# Substitutions in a minibinder against a bacterial DUF2188 protein

The starting design was a helical minibinder of 89 residues, modelled with its second, third and fourth helices against a bacterial DUF2188 domain-containing protein.

Target sequence: MIMEWLKRWRGEWWLEGWDTFGSHSYPIAGWYRTKEAATRAARRQLAKLEKQQPTSSSGGRGGIQDHVYVRGPNGESIRIRD

Starting binder sequence: MEKYTKEEVFELILEVLKKAKSAEDLMKRTEELLADPRLSPAQKDAVKQVVATGLAYKAAGIKDAEELLREVLENLWEEVEEEEAAAAQ

The two are predicted to dock like this:
Amino acid sequence: MIMEWLKRWRGEWWLEGWDTFGSHSYPIAGWYRTKEAATRAARRQLAKLEKQQPTSSSGGRGGIQDHVYVRGPNGESIRIRD
Amino acid sequence: MEKYTKEEVFELILEVLKKAKSAEDLMKRTEELLADPRLSPAQKDAVKQVVATGLAYKAAGIKDAEELLREVLENLWEEVEEEEAAAAQ
């Protein structure tokens, strides 16, 4: 009952990062009530990652930059690309 | 009616989390906070999300979560501003 209340208030959309170099996922802080809000947040996260892990510095391959996924309550998994 | 700033909202959230004696008490205190007419609908949504996240951190045994919760609110505040701007149309 309290857990159901928490899920309703928090939202069920969230972001997950993928550390391409280390080959593991990690949580990105924040929960969102809609897919659209999570998608906007994911794009902001990608902009931060581009500053930290510029694709130009990886020889143009882009294969080592972290990925960002939007995750949803029904098993949705959407990689957000620039 | 004058609206709260991000920092004021964060302090309100921290106060509720600090005073709550149980999850049920937290819910009641948060519902009282959500009745505050100075909170915009978007701000109320952010309060709900950060309070719920704070309870989850407490249940996981995280004792020094203030900076984590600040980061959560900062990430959500861009959505708050967008929704408030949309509501002004």
């Amino acid at each position: 009952m309290i857990m159901e209340w928490l899920k309703r208030w928090r939202g069920e959309w969230w972001l997950e990062g993928w550390d391409t170099f280390g080959s593991h996922s990690y949580p990105i802080a924040g929960w969102y009530r809609t897919k659209e809000a999570a998608t906007r947040a994911a794009r902001r996260q990608l902009a931060k990652l581009e500053k930290q892990q510029p694709t130009s510095s990886s020889g143009g391959r882009g294969g080592i930059q972290d990925h960002v996924y939007v995750r949803g309550p029904n098993g949705e998994s959407i990689r957000i690309r620039d | 009616m004058e609206k709260y700033t991000k920092e004021e909202v964060f302090e309100l959230i921290l106060e509720v989390l600090k005073k709550a004696k149980s999850a049920e008490d937290l819910m009641k205190r948060t519902e009282e906070l959500l009745a505050d007419p100075r909170l915009s609908p978007a701000q109320k949504d952010a309060v709900k999300q950060v309070v719920a996240t704070g309870l989850a951190y407490k249940a996981a045994g995280i004792k020094d979560a203030e900076e984590l919760l600040r980061e959560v609110l900062e990430n959500l505040w861009e959505e708050v501003e967008e929704e408030e701007a949309a509501a002004a149309q």

Binder helices 2 and 3 covered the hydrophobic side chains of target I2, W5, L6 and W9, and helix 3 also reached target R10 and R33. Helix 4 ran past target A29 and Y32 and presented glutamates to target R40 and R44. Below, residues belong to the binder unless identified as the target's.

All structures and binding outcomes here were computed, not measured.

## Round 1: E82P

E82P was predicted to leave binding about unchanged. E82, late in helix 4, had formed a salt bridge with target R40, whereas proline made no lasting contact. Q49 also lost touch with target R10. The salt bridge appeared dispensable, and the starting design remained the running best.

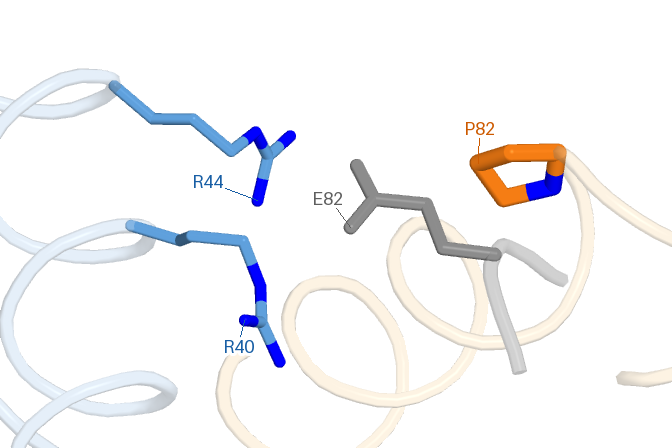
E82P near target R40 and R44, with the old side chain in gray, the new one in orange and target residues in blue. Dashes in these pictures mark polar contacts in a single prediction; the discussion ignores those that don't recur across predictions.

## Round 2: K48D+E78L+E79D

The K48D+E78L+E79D variant performed worse than the running best in the prediction. K48 had rested against target W9, near the like charge of target R33, while E78 had paired with target R44 and E79 with target R40 and R44. The variant could not be placed reliably, so its contacts offered no explanation, and it was dropped.

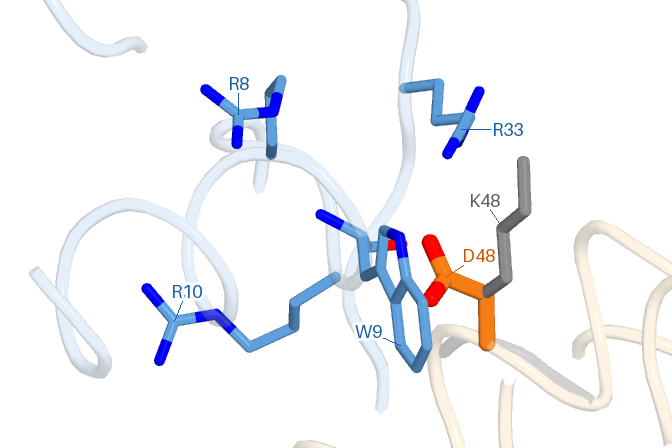
K48D, with the variant overlaid on the earlier design's pose, beside target R8, W9, R10 and R33.

## Round 3: Q49W+E78Q

For Q49W+E78Q, the computed comparison with the running best came out worse. Q49 in helix 3 had touched target R10, and E78 had formed a salt bridge with target R44. Added bulk or lost charge could have been responsible, but the variant's position was too uncertain to tell.

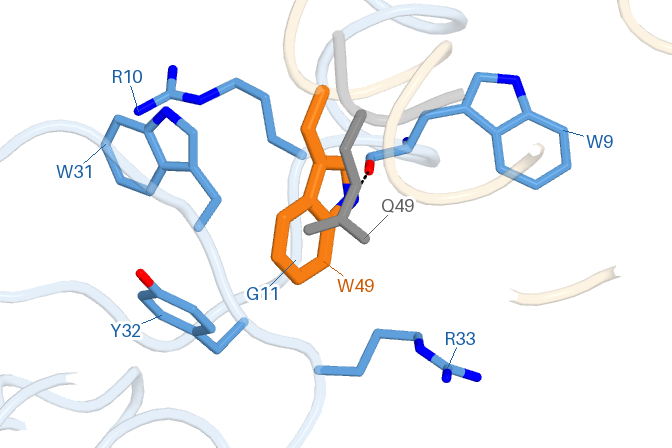
Q49W among target W9, R10, W31, Y32 and R33.

## Round 4: E31L+Q49Y

Checked in silico, E31L+Q49Y looked like a downgrade. E31 had lain against target W9 and Q49 against target R10, and no dependable arrangement emerged for their replacements. Together with round 3, this suggested that position 49 tolerated aromatic rings poorly, although neither ring was tested alone.

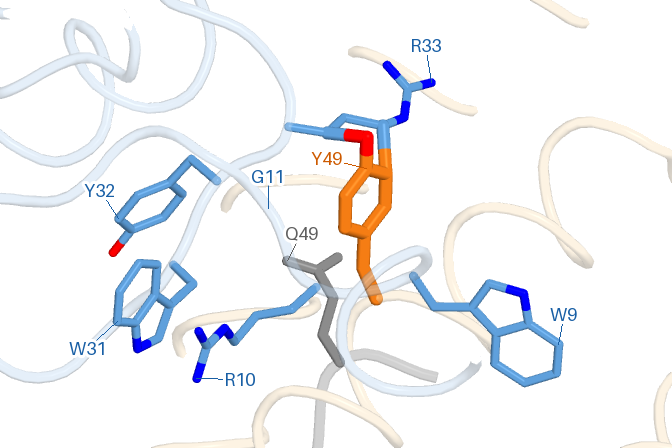
Q49Y among target W9, R10, W31, Y32 and R33.

## Round 5: L55V+E79S

The expected effect of L55V+E79S on binding was negligible. Valine kept leucine's contact with target L6, and serine replaced the salt bridges to target R40 and R44 with a hydrogen bond to target R40. E74 took over from E78 as partner to target R44, which may have compensated. Neither substitution was kept.

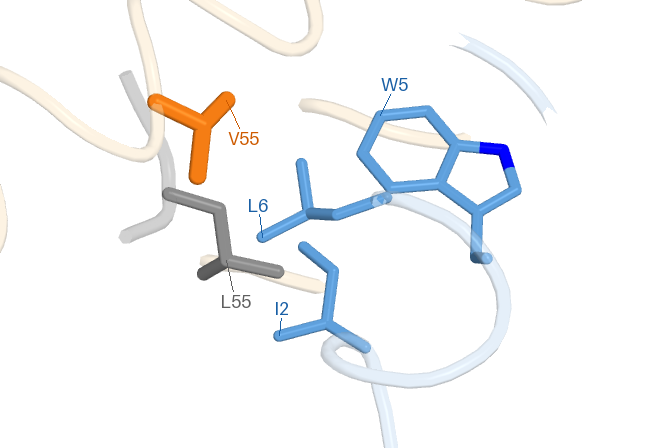
L55V beside target I2, W5 and L6.

## Round 6: K48L

Against the target, K48L was modelled on par with the running best. Leucine preserved the contact with target W9 and removed a positive charge near target R33, but T30 and L34 lost their hold on target W9. Relief of repulsion and loss of packing may have cancelled, and the starting design stayed.

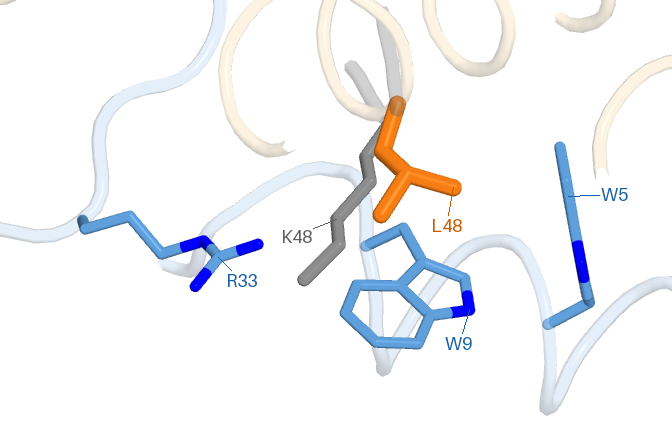
K48L beside target W5, W9 and R33.

## Round 7: T53N

Relative to the running best, T53N gave far better predicted binding. T53, in helix 3, had only grazed target R10 and W31. Asparagine settled against target W31 and hydrogen bonded to its backbone. A56 and Y57 also met that tryptophan and L55 reached target W5, although Q49, A52 and E78 gave up some packing.

A loop often leaves backbone groups free to bond, and asparagine's amide extends farther than threonine's hydroxyl. That reach probably let helix 3 anchor itself to the target loop. T53N was carried forward.

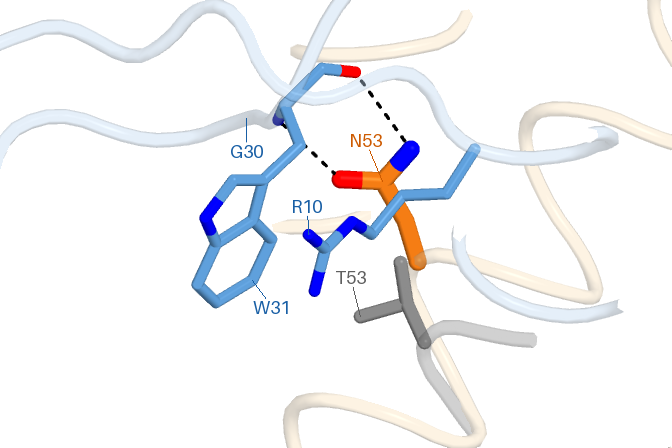
T53N beside target R10, G30 and W31.

## Round 8: A23P+L55Y

In silico, A23P+L55Y made little difference. Proline, in helix 2, touched target I2 as alanine had. Tyrosine retained leucine's contact with target L6 but not with target W5. The larger side chains found no new partners, and the T53N design remained the running best.

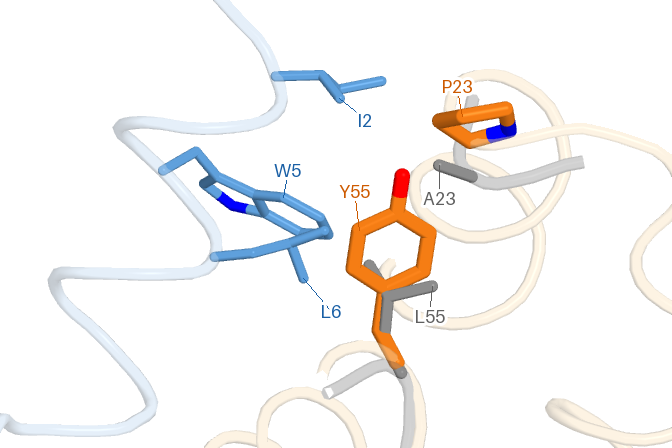
L55Y and A23P with target I2, W5 and L6.

## Round 9: L34I+K48R+A52I

L34I+K48R+A52I was predicted to weaken binding. Arginine kept lysine's contact with target W9, and I52 added target W5 and L6 to alanine's partners. However, positions 30 and 34 lost target W9, and D45 lost its salt bridge to target R33. Bulk at position 52 may have shifted the helices, though its effect was not isolated. The set was discarded.

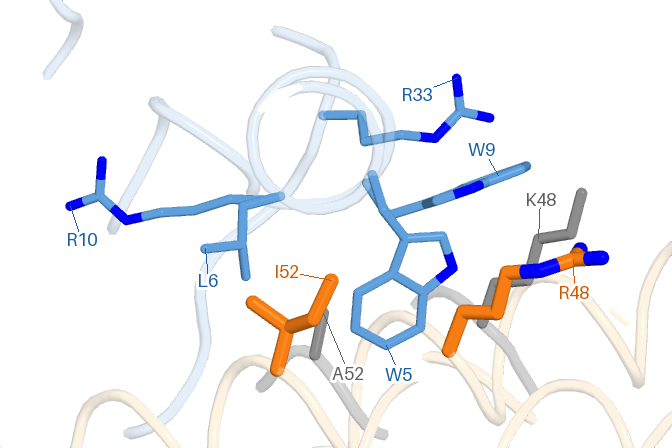
A52I and K48R with target W5, L6, W9, R10 and R33.

## Round 10: K48E+A56E+E79L

The K48E+A56E+E79L variant outperformed the running best in the prediction. E48 stayed against target W9 and added a salt bridge to target R33, whose backbone now hydrogen bonded to Q49. E56 exchanged alanine's contacts with target L6 and W31 for a salt bridge to target R10. L79 gave up the ion pair with target R40 and lay along target E36, A37 and R40.

The glutamates plausibly complemented the target's arginines, while leucine suited an alanine flanked by the nonpolar stems of charged side chains. All three were carried forward, with their separate contributions unresolved.

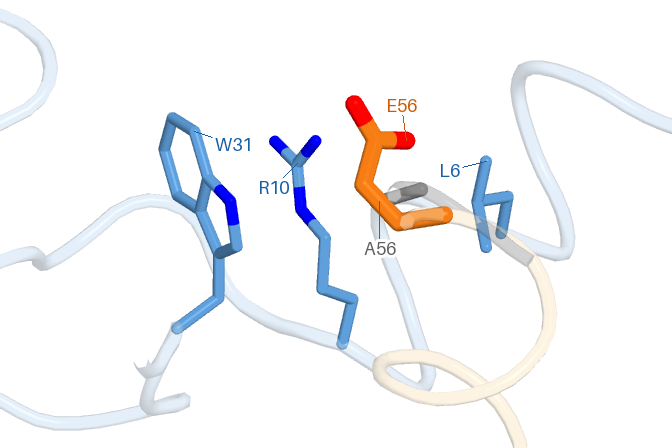
A56E beside target L6, R10 and W31.

## Round 11: N75D

For N75D, computed binding fell below that of the running best. N75, in helix 4, had nestled among target Y32, A41 and R44, hydrogen bonding to the tyrosine and the arginine. Aspartate kept the bond to target Y32 and formed a salt bridge with target R44, but no longer packed against the tyrosine. Partly burying a charge may have cost more than the ion pair returned, and N75 stayed.

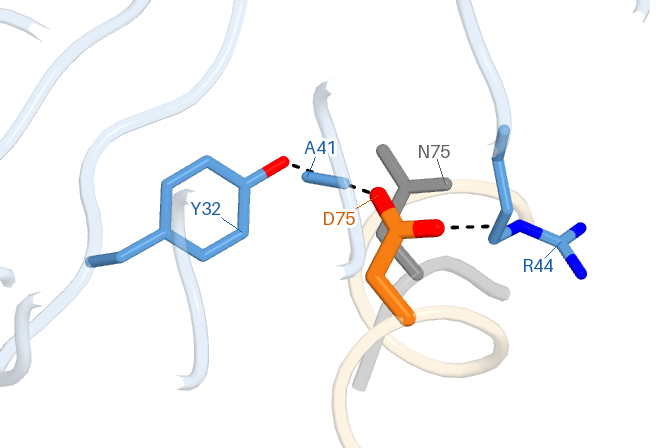
N75D among target Y32, A41 and R44.

## Round 12: E24F+A52M+N75L

Evaluated in silico, E24F+A52M+N75L looked like a large downgrade. F24 lost glutamate's contact with target I2, and L75 filled asparagine's site without its hydrogen bonds. M52 reached target W5 and L6 but left target R10, while T30 and L34 parted from target W9. This resembled round 9, again hinting at crowding around position 52, though any of the substitutions could have contributed. None was kept.

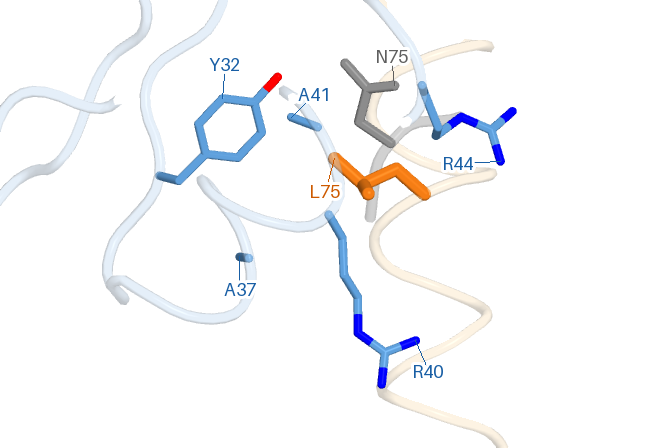
N75L among target Y32, A37, R40, A41 and R44.

## Round 13: A52S+N53T+E56A

A52S+N53T+E56A was predicted to weaken binding greatly. Serine hydrogen bonded to the backbone of target W9 but lost alanine's contact with target R10. The other two substitutions reversed earlier changes, removing the bond to the backbone of target W31 and the salt bridge to target R10. Given round 7, losing N53 probably explained much of the decline, and the variant was dropped.

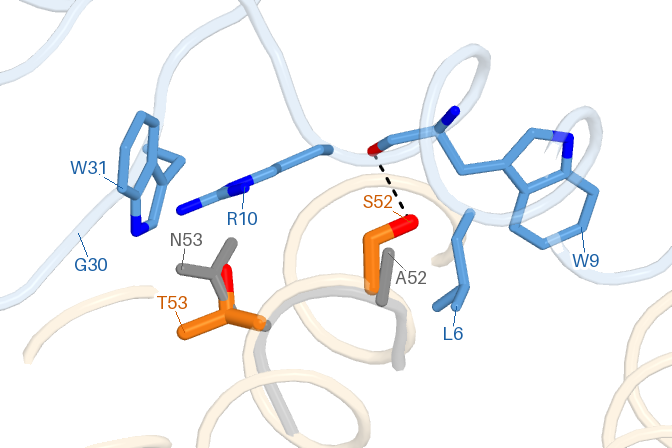
A52S and N53T with target L6, W9, R10, G30 and W31.

## Round 14: L34V+V72L+E74H

Against the target, L34V+V72L+E74H was modelled as worse than the running best. L72 met target Y32, which valine had only brushed. However, V34 and T30 lost target W9, and H74 reduced a salt bridge with target R44 to a hydrogen bond. E48 also separated from target R33. These losses apparently outweighed any benefit at position 72, and nothing was retained.

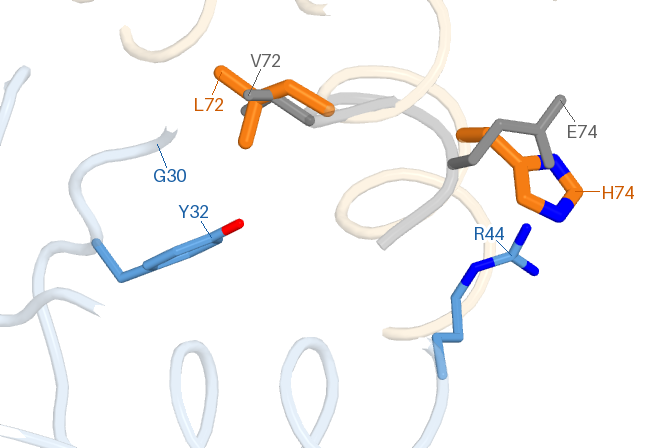
V72L and E74H with target G30, Y32 and R44.

## Round 15: A35K+V72I

For A35K+V72I, the computed comparison came out better. Isoleucine, one carbon larger than valine, rested against target G30 and Y32, which valine had scarcely reached. V51 also gained contact with target W9. Position 35 had no stable partner before or after, so closer packing at 72 was the likelier cause, although it was not tested alone. Both substitutions entered the running best.

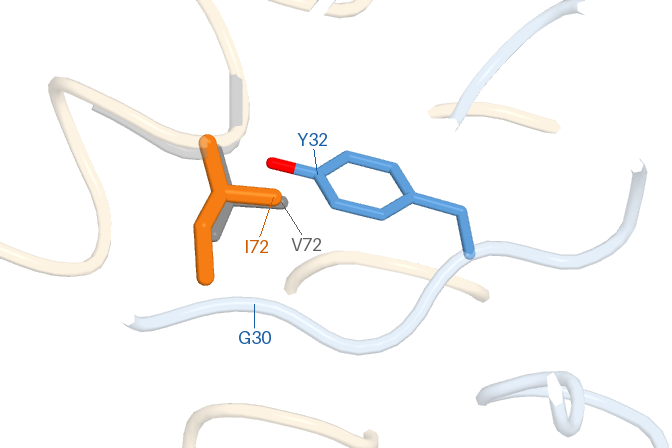
V72I beside target G30 and Y32.

## Round 16: E7D+L79D

Checked in silico, E7D+L79D appeared to be a step down. Position 7, in helix 1, had no lasting target contact in either form. D79 traded leucine's packing along target E36, A37 and R40 for a salt bridge to that arginine, while E82 lost its own. The site seemed to prefer a nonpolar side chain, perhaps partly because target E36 would repel an acid. The pair was discarded.

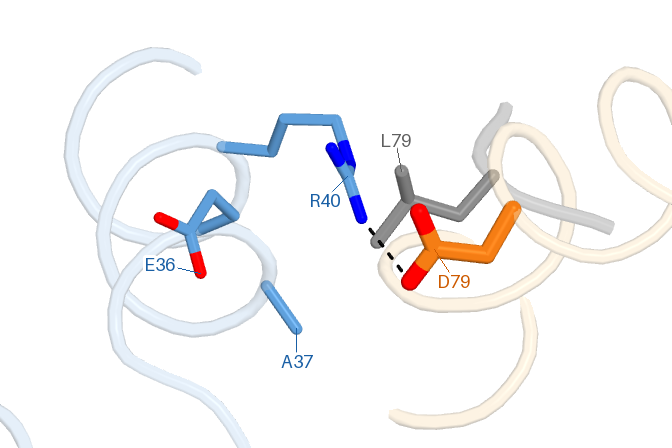
L79D beside target E36, A37 and R40.

## Round 17: E31D+E48Q

E31D+E48Q was predicted to weaken binding sharply. The shorter D31 no longer reached target W9, and neutral Q48 kept that tryptophan but lost its packing and salt bridge with target R33. T30 and V51 also lost target W9. Two conservative changes thus seemed to disturb both packing and charge pairing, and neither was kept.

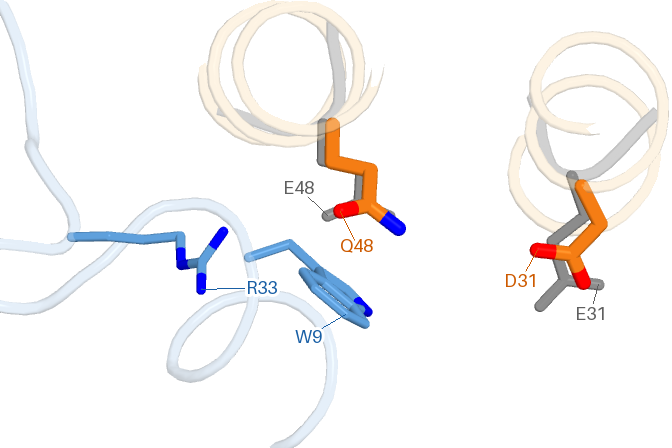
E48Q and E31D with target W9 and R33.

## Round 18: L55Y

The L55Y variant performed on par with the running best in the prediction. As in round 8, tyrosine held target L6 and released target W5. With the valine of round 5, this suggested a position tolerant of different sizes. Leucine was retained.

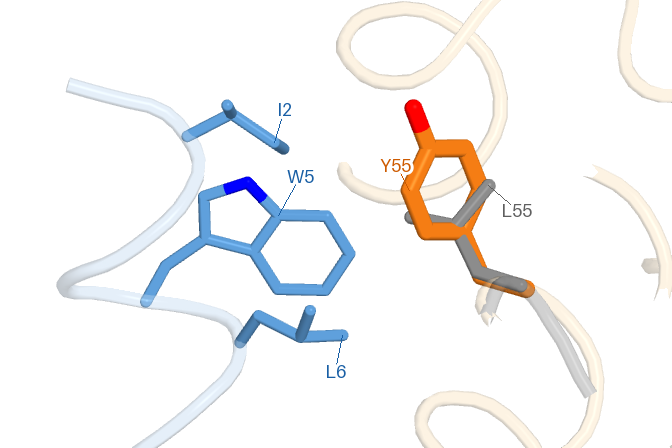
L55Y beside target I2, W5 and L6.

## Round 19: L76I

For L76I, computed binding was about equivalent to that of the running best. Both isomers lay against target Y32. D45 gained a backbone hydrogen bond with target R33, while E48 lost its packing against that arginine and V51 left target W9. The changes apparently balanced, and L76 stayed.

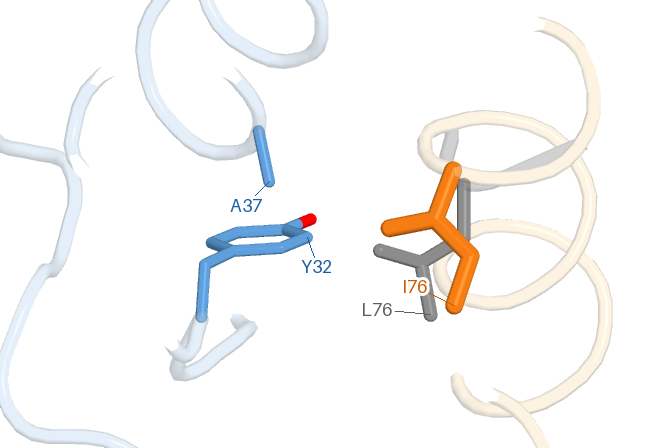
L76I beside target Y32 and A37.

## The best design

The best design overall came from round 15 and carried A35K+K48E+T53N+A56E+V72I+E79L. Its interface was modelled with confidence, and its predicted binding was far better than that of the starting design.

Final binder sequence: MEKYTKEEVFELILEVLKKAKSAEDLMKRTEELLKDPRLSPAQKDAVEQVVANGLEYKAAGIKDAEELLREILENLWELVEEEEAAAAQ

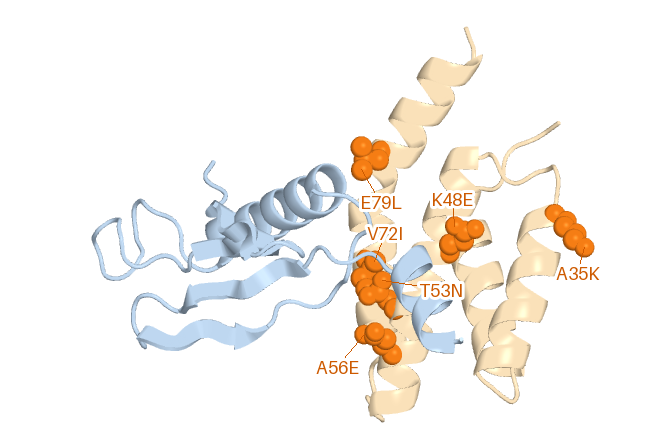
The whole final complex, with the target in pale blue, the binder in pale orange and side chains that differ from the start as orange spheres.

## What this target wants from a binder

The predictions favored a close fit to the target loop from G30 to R33. The clearest case was asparagine at binder position 53, bonded to the backbone of target W31. Isoleucine at 72, with leucine or isoleucine at 76, supplied nonpolar packing against target Y32. Position 75 favored the neutral amide of asparagine, hydrogen bonded to target Y32 and R44.

They also favored glutamates at 48 and 56, facing target R33 and R10, together with leucine at 79 against target A37 and its neighbors. In the best design, T30, E31, E48, V51 and a small A52 surrounded target W9. These preferences were inferred from combined substitutions and were less certain. Positions 55 and 82 tolerated the changes tried.

The predictions argued against aspartate at 75 or 79, even though each formed a salt bridge. More tentatively, they disfavored aromatic rings at 49, bulk at 52, and shorter side chains at 31 or 34 that lost contact with target W9.